Fitting an antibody to a helix-turn-helix protein

A surface that mixes oily and charged side chains poses a chemical problem: a binder must cover the first without stripping water from the second and leaving them unpartnered. Here that surface belongs to a helix-turn-helix domain-containing protein from Halodesulfovibrio, and the binder is an antibody Fv. All structures and outcomes come from comparing computed models, and none is measured.

Target: MSVSVTLTVKDVSAALGVRVEVVRKLIRKGELRASNIGSAAKPMYRIRQAALEKFLDEREVLGTEG

Starting design: VH: QVQLQESGPGLVKPSETLSLTCTVSGGSISSSNYAWGWIRQPPGKGLEWIGSILYSGSTYYNPSLKSRVTISVDTSKNQFSLKMNSMTAADTAVYYCARIFAGLDDSGRRTPGLALQYWGQGTLVTVSS VL: QSALTQPPSVSGAPGQRVAISCTGSSANIGKGSTAHWYQQLPRTAPKLLIYGNKIRRSGVPDRFSGSQSGTSASLVITGLQPEDEADYFCQSEDRSLGALVFGTGTKVTVL

Modelled complex:
Amino acid sequence: MSVSVTLTVKDVSAALGVRVEVVRKLIRKGELRASNIGSAAKPMYRIRQAALEKFLDEREVLGTEG
Amino acid sequence: QVQLQESGPGLVKPSETLSLTCTVSGGSISSSNYAWGWIRQPPGKGLEWIGSILYSGSTYYNPSLKSRVTISVDTSKNQFSLKMNSMTAADTAVYYCARIFAGLDDSGRRTPGLALQYWGQGTLVTVSS
Amino acid sequence: QSALTQPPSVSGAPGQRVAISCTGSSANIGKGSTAHWYQQLPRTAPKLLIYGNKIRRSGVPDRFSGSQSGTSASLVITGLQPEDEADYFCQSEDRSLGALVFGTGTKVTVL
Repeated sequence: MSVSVTLTVKDVSAALGVRVEVVRKLIRKGELRASNIGSAAKPMYRIRQAALEKFLDEREVLGTEG
Repeated sequence: QVQLQESGPGLVKPSETLSLTCTVSGGSISSSNYAWGWIRQPPGKGLEWIGSILYSGSTYYNPSLKSRVTISVDTSKNQFSLKMNSMTAADTAVYYCARIFAGLDDSGRRTPGLALQYWGQGTLVTVSS
Repeated sequence: QSALTQPPSVSGAPGQRVAISCTGSSANIGKGSTAHWYQQLPRTAPKLLIYGNKIRRSGVPDRFSGSQSGTSASLVITGLQPEDEADYFCQSEDRSLGALVFGTGTKVTVL
């Protein structure tokens, strides 16, 4: 059985085809669930693969159209 | 679990129009998180993306096929469809429908898609006189 | 439109490692365009194995791994099993065309 994979913001940026700042905005808005293993001043986000896939499977709009 | 099923004729005469429908179950076609696409594979050969549609009606087509392809969505029936005009023997293939993870560019705009998450089982379309 | 280039076939004995390359251009691999990998068993639809270069779909064994460097991507299968015998396709978005493009396909044979 494979273990849960933990992704960086850069990994998610690559997977979604967007800049890292777009991913950080999704996390700050609470739309993409992440753990912060850094400080509040210098966040180091880690995203479980299950959270990324839940984000991709949910009916919520990925930002707004436009 | 989302499932996709292609339906339509298995035999089309040359010069006629192919019309296929993909029925989506276990989920709604109205999500902005996905694009909905058509892919084909000639027997024993590789895969070719035909086009994608968002639930909003925005479409993206393979440039080599664009002049004869129309993809549409019917949210009330939870279906999307493919029409391809002027069929020839070269168009004989298995046709797949798919749910596609939505793509974004750096400005947050949608793209034709990212990865093809779920595929239908495919339907063979033969073009023969 | 150019396809992504893959070797036509690779082979290995059970337990061995095989690697499949997927070669593109700056328009379709790298710089925001990521590679995705599909397994196609005979007479079945393709199944998504890996997306975003290296993210395995749920249920895909960890002996499958993906990577990307420059304008190429790679799928590696370690501990090769008889059930891995299939066709494998890479896929990306070509940003110059605004189109999804597939690789030419690789048949994996388990000896």

H: and L: mark the binder's heavy and light chains, each numbered sequentially, and residues without a prefix are the target's. Each step mutates the incumbent, the best design so far, which stays in place unless beaten.

Step 1. Compare H:R99P + H:L104T + L:R56D with the starting design: which is predicted to bind more tightly?

Result: The starting design. In CDR-H3, H:R99 forms a salt bridge with D57 and H:L104 grazes L16, G17 and V18, while in CDR-L2 the backbone of L:R56 hydrogen-bonds to Q49. The variant cannot be placed reliably. Proline cannot replace the salt bridge, but any of the mutations could be responsible.

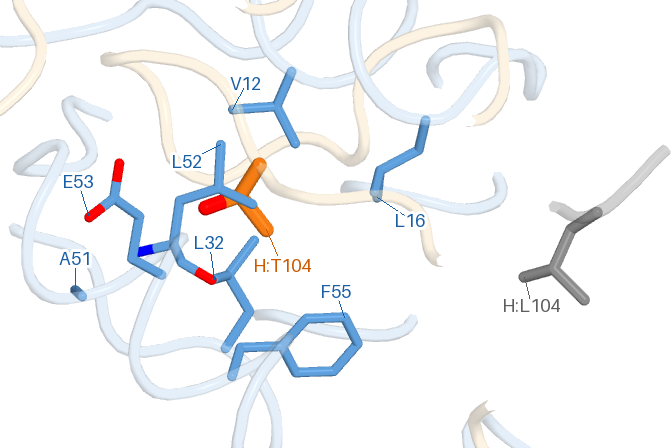
H:L104T, with the variant laid onto the earlier pose near L16, L52 and F55; old side chains in close-ups are gray, new ones orange and target residues blue. These views use one predicted model apiece and draw its polar contacts as dashes; the text goes by what most predictions agree on, which may be fewer bonds.

Step 2. True or false: H:S28I + L:T34S is expected to outperform the incumbent.

Result: True, and both mutations carry forward. In CDR-L1, serine keeps threonine's packing on A14 and adds a hydrogen bond to its backbone, perhaps because it can approach more closely. In CDR-H1, isoleucine gives up serine's faint touch on R59. The gain belongs to the pair, and comes despite losing the H:R99 salt bridge and some H:Y34 contacts with L56 and D57.

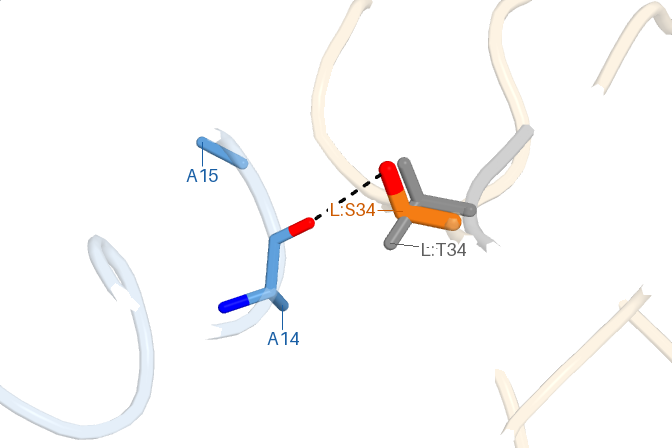
L:T34S beside A14 and A15.

Step 3. Does H:R110Y make the binder less effective in the model?

Result: No, about equally effective. This CDR-H3 arginine has no steady partner, whereas tyrosine lies against G63 and E65, and CDR-H1 gains contacts with R59 and V61. Contacts so near the end of the target chain may be too loose to matter.

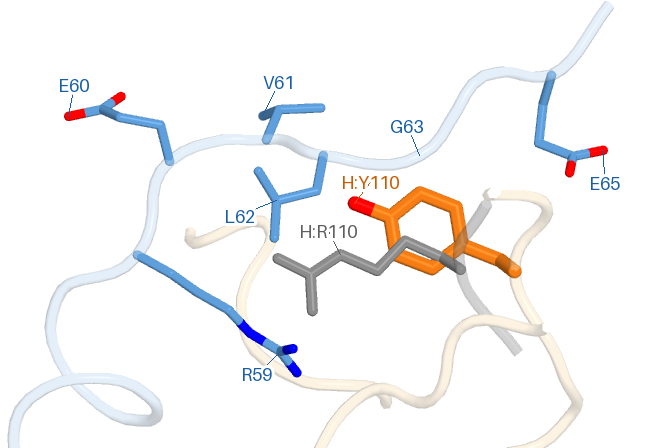
H:R110Y with the target stretch from R59 to E65.

Step 4. Which is predicted to bind more tightly, H:R110Y + H:L114T or the incumbent?

Result: The incumbent, by a wide margin. H:L114 in CDR-H3 rests on L16, and the variant has no dependable pose. Since H:R110Y alone is neutral, suspicion falls on threonine, which is shorter and brings a hydroxyl to an oily contact.

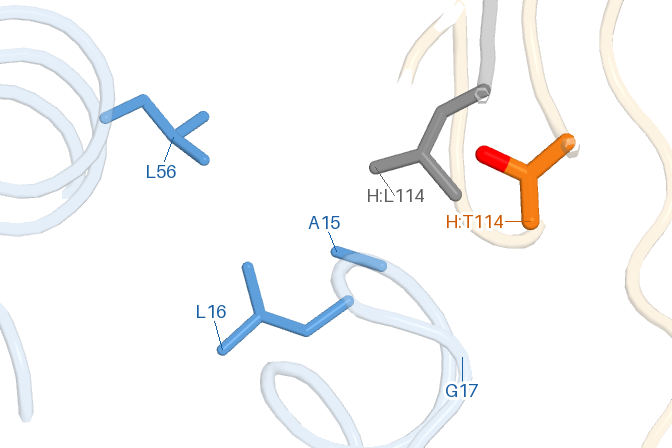
H:L114T near A15, L16, G17 and L56.

Step 5. True or false: H:L114T + L:S34T should bind better in the model.

Result: False, it does far worse. With the pose uncertain, neither the packing on L16 nor the hydrogen bond to A14 can be confirmed. The starting design tolerates L:T34, so H:L114T is again the likelier cause.

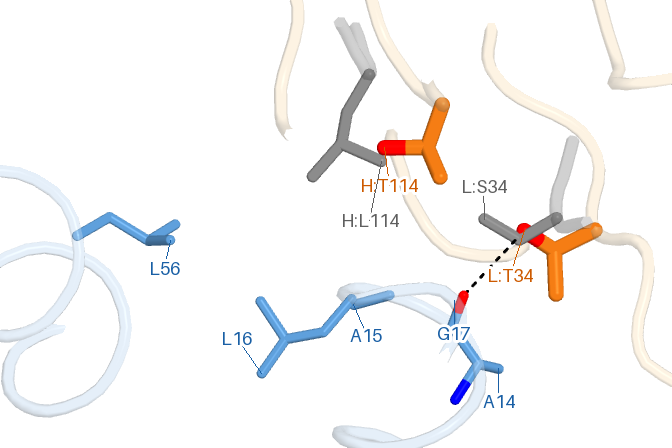
H:L114T + L:S34T with A14, A15, L16, G17 and L56.

Step 6. Is H:L114V expected to make the binder less effective?

Result: Yes, less effective, with no trustworthy pose. Valine is nonpolar but one carbon shorter than leucine, so with these neighbours it may not reach L16 well.

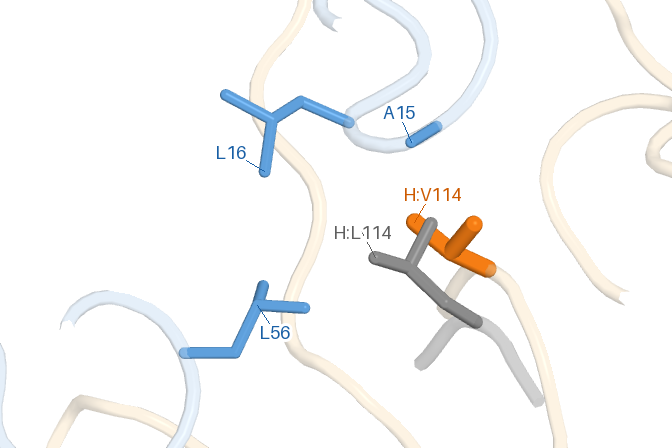
H:L114V near A15, L16 and L56.

Step 7. Between L:S34L and the incumbent, which has the better predicted binding?

Result: The incumbent, by far. The model cannot settle the variant on the target. Leucine lacks the hydroxyl that serine offers the A14 backbone, and probably crowds a space that admits serine or threonine.

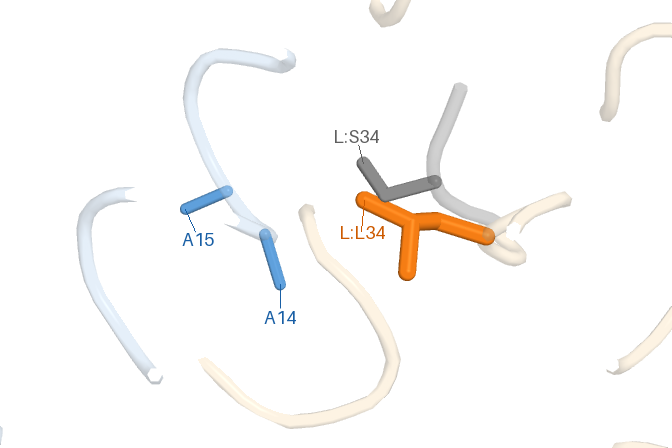
L:S34L next to A14 and A15.

Step 8. True or false: H:A102G is predicted to beat the incumbent.

Result: False, the two roughly tie. This CDR-H3 alanine only brushes L56 and glycine makes no lasting contact, so the methyl group seems to contribute little.

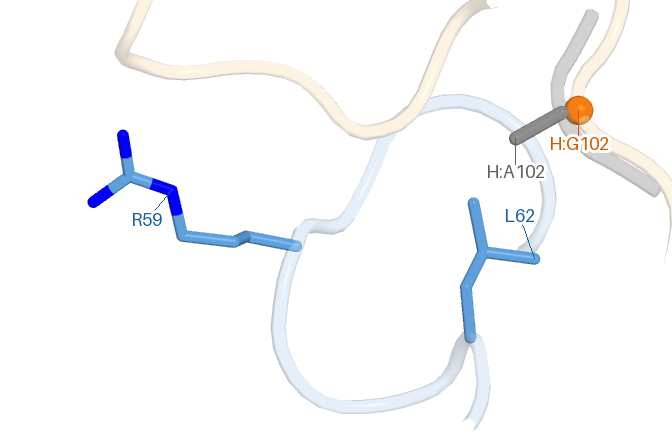
H:A102G with R59 and L62.

Step 9. Does L:I55L weaken predicted binding?

Result: No, it strengthens it, and the mutation is kept. Both isomers pack on L7 and Q49 from CDR-L2, but moving the branch appears to adjust the fit nearby. H:L114 now packs on L56, while L:S34 gains packing on A15 and moves its hydrogen bond from the backbone of A14 to that of A15.

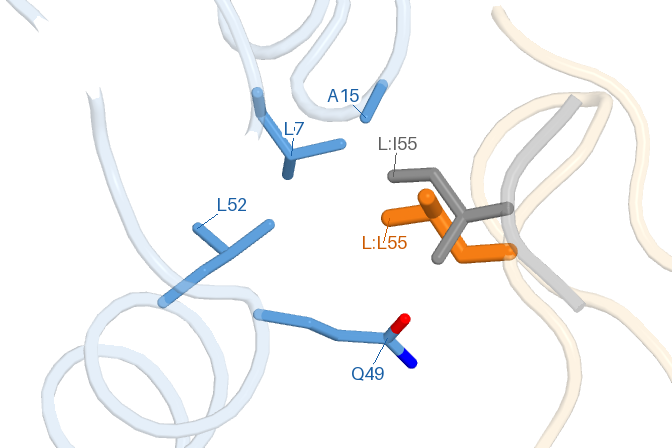
L:I55L among L7, A15, Q49 and L52.

Step 10. Compare H:A115I + L:G32I with the incumbent: which does the model favor?

Result: Neither; they look equivalent. H:I115 in CDR-H3 just reaches A15, where alanine has no steady contact, and L:I32 in CDR-L1 skims G17 as glycine does. The pose shifts and the changes seem to cancel. H:R99 regains D57, H:F101 meets F55 and H:Y34 bonds to the L56 backbone, but H:Y34 loses D57 and H:D106 loses its hydrogen bond to the R19 backbone.

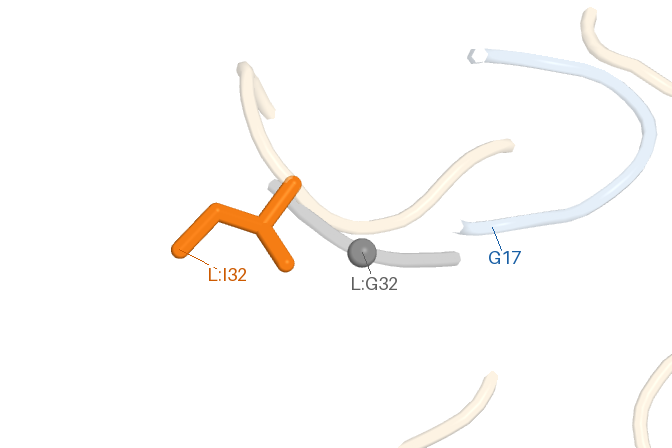
L:G32I beside G17.

Step 11. True or false: L:S33I + L:R56E improves computed binding.

Result: False, it falls far behind and has no credible pose. L:S33 in CDR-L1 lies lightly against G17, where isoleucine may be too bulky. L:R56 bonds to Q49 through its backbone, which glutamate retains, but an acid could be repelled by a site bearing E53 and D57. That would also fit step 1, though neither step isolates it.

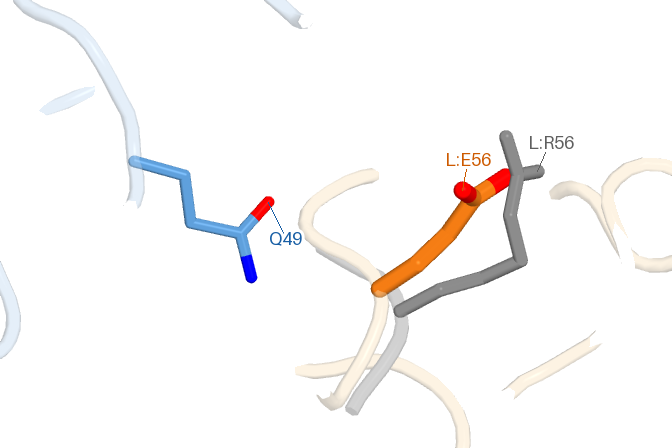
L:R56E beside Q49.

Step 12. Is H:L114Q + L:Y51F predicted to be less effective than the incumbent?

Result: Yes, much less, and its placement is uncertain. Glutamine puts a polar amide where leucine packs on L56. Phenylalanine removes the hydroxyl from L:Y51, a framework residue that hydrogen-bonds to Q49 and E53 and packs on E53. Either could explain the drop.

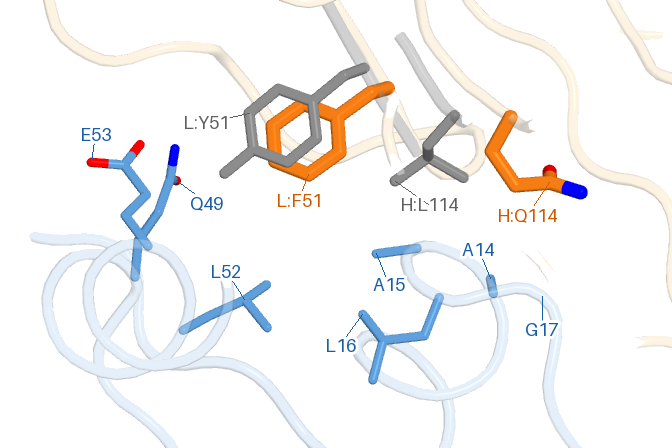
L:Y51F + H:L114Q with A15, L16, Q49 and E53.

Step 13. Which is modelled to bind more tightly, H:L114V + H:A115I + L:G32I or the incumbent?

Result: The variant, which becomes the incumbent. In a shifted pose, H:V114 packs on L16 and G17 where leucine packed on L56. H:I115 grazes A15 and L56, and L:I32 loses glycine's touch on G17. H:F101 gains L16, while H:R99, H:Y34 and H:D106 trade contacts as in step 10. Valine alone hurts an earlier incumbent and the two isoleucines alone are neutral, so the gain seems to need the combination, perhaps with the larger H:I115 compensating for the smaller H:V114.

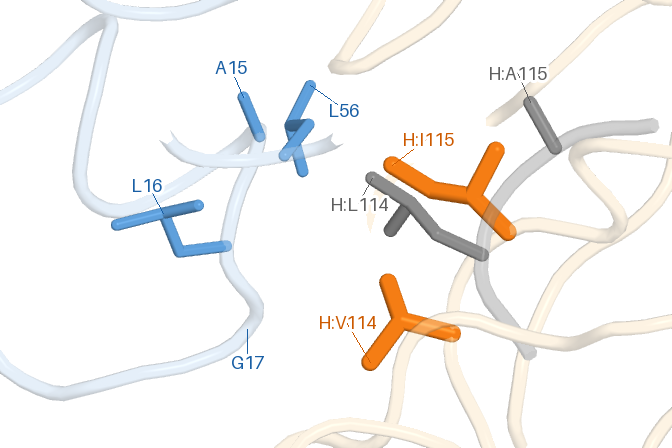
H:L114V + H:A115I against A15, L16, G17 and L56.

Step 14. True or false: H:R99L + H:V114P is expected to outperform the incumbent.

Result: False, it underperforms badly and yields no reliable pose. Leucine cannot form the salt bridge with D57, and proline may distort the backbone where valine meets L16 and G17. Their shares cannot be separated.

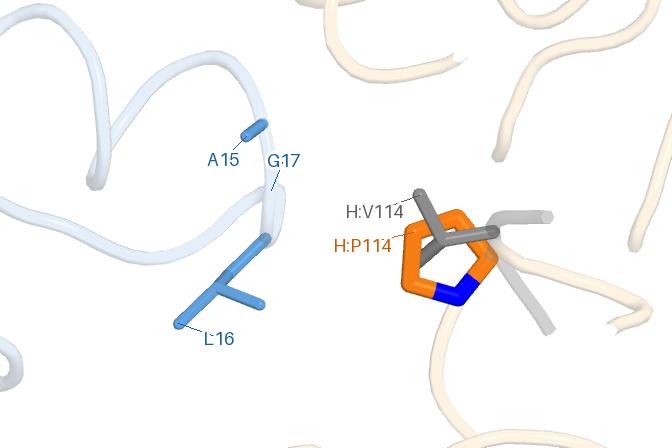
H:V114P near A15, L16 and G17.

Step 15. Does L:G52S make the binder less effective in the prediction?

Result: Yes, far less. This CDR-L2 glycine sits just against A14 and A15, and with serine the model finds no convincing fit. There may be no room for a side chain, or the loop may need glycine's backbone freedom.

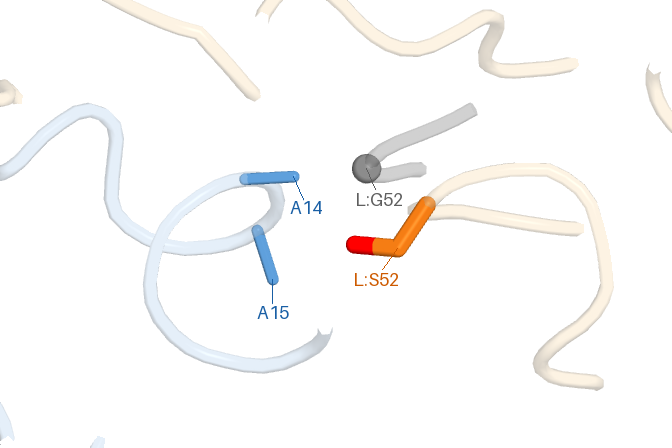
L:G52S facing A14 and A15.

Step 16. Compare H:Y34T with the incumbent: which is expected to bind more tightly?

Result: Neither, to any clear degree. From CDR-H1, tyrosine hydrogen-bonds to the backbones of L56 and E58, whereas threonine holds no steady contact. H:L104 also loses a backbone hydrogen bond with G17. H:R99 picks up the E58 backbone, which may partly compensate.

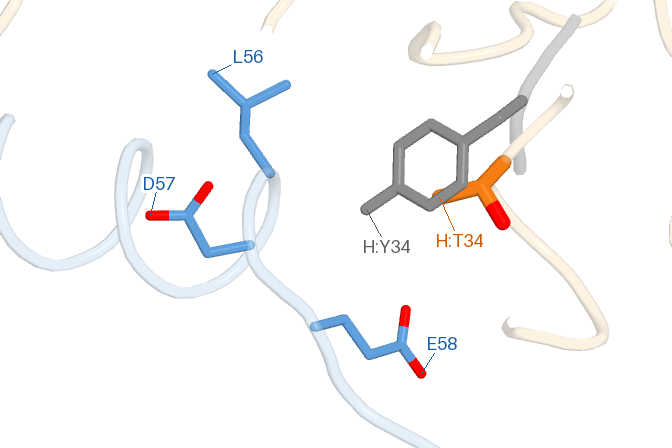
H:Y34T near L56, D57 and E58.

Step 17. True or false: H:Y118K is predicted to bind better than the incumbent.

Result: False, they are about level. This CDR-H3 tyrosine packs on and hydrogen-bonds to D57, while lysine finds no steady partner despite its complementary charge. The contacts do not explain why the loss costs so little.

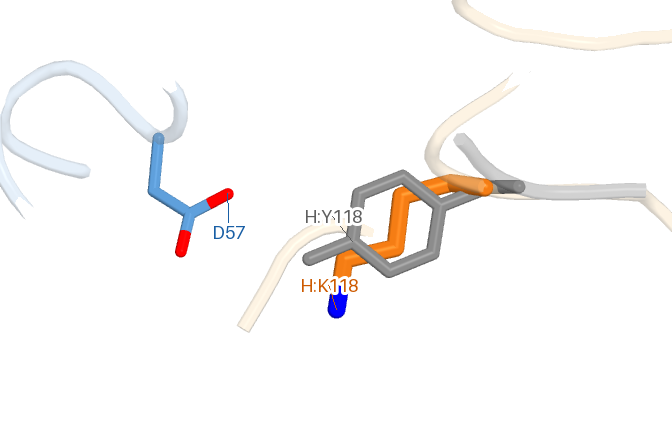
H:Y118K beside D57.

Step 18. Does H:N33D + H:G103L reduce predicted binding?

Result: No, it improves it, and both are kept. In CDR-H1, aspartate trades asparagine's hydrogen bond to E58 for packing and a salt bridge with R59. In CDR-H3, leucine packs on V18, where glycine only skims L16 and G17. H:I28 and H:Y34 gain hydrogen bonds along the stretch from D57 to E60, while H:L104 lets go of G17 and V18. Both mutations suit their new partners, and neither can be credited alone.

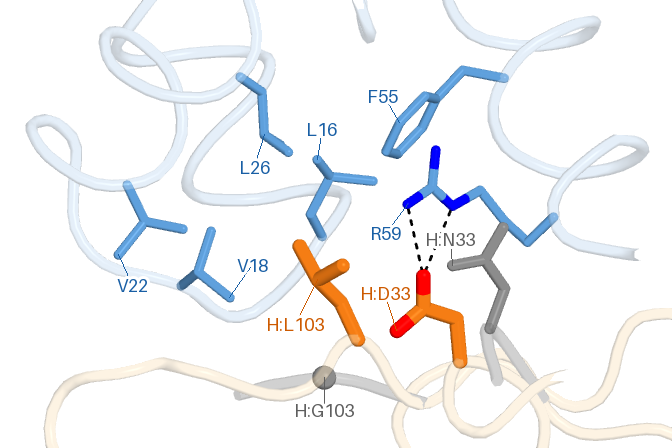
H:G103L + H:N33D, with the old binder laid onto the new pose near L16, V18, F55 and R59.

This is the best design overall, with a confidently modelled interface and predicted binding far better than at the start. It carries H:S28I + H:N33D + H:G103L + H:L114V + H:A115I + L:G32I + L:T34S + L:I55L.

Final design: VH: QVQLQESGPGLVKPSETLSLTCTVSGGIISSSDYAWGWIRQPPGKGLEWIGSILYSGSTYYNPSLKSRVTISVDTSKNQFSLKMNSMTAADTAVYYCARIFALLDDSGRRTPGVILQYWGQGTLVTVSS VL: QSALTQPPSVSGAPGQRVAISCTGSSANIGKISSAHWYQQLPRTAPKLLIYGNKLRRSGVPDRFSGSQSGTSASLVITGLQPEDEADYFCQSEDRSLGALVFGTGTKVTVL

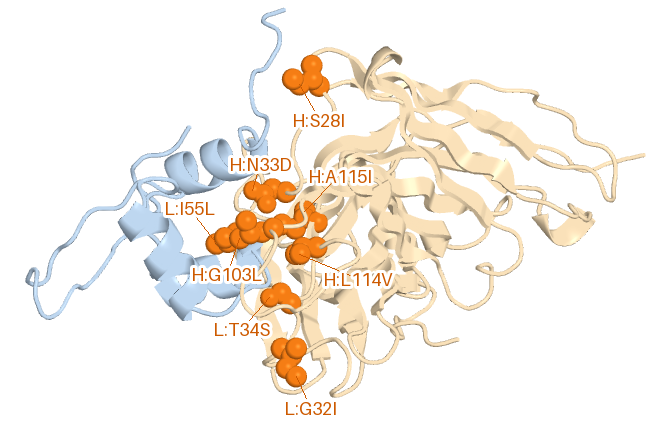
The whole final complex, with the target pale blue, the binder pale orange and side chains that differ from the start as orange spheres.

What does this target want? The predictions favor nonpolar cover for L16, V18, F55 and L56, supplied by H:F101, H:L103 and H:V114, with the best size at H:114 depending on its neighbours. They favor leucine at L:55 against L7, and small residues facing A14 and A15: serine at L:34 and glycine at L:52.

Around this core, the favored design pairs opposite charges: H:D33 with R59, H:R99 with D57 and E60, H:D106 with K25, and L:K54 with D11. L:Y51 hydrogen-bonds to Q49 and E53. These polar contacts are not tested singly, and the tyrosines at H:34 and H:118 appear replaceable despite their hydrogen bonds.

The predictions argue against bulk at L:34 and even a small side chain at L:52. Less certainly, because these mutations come only in combinations, they disfavor polar residues or proline at H:114, acids at L:56, and giving up H:R99 or the hydroxyl of L:Y51.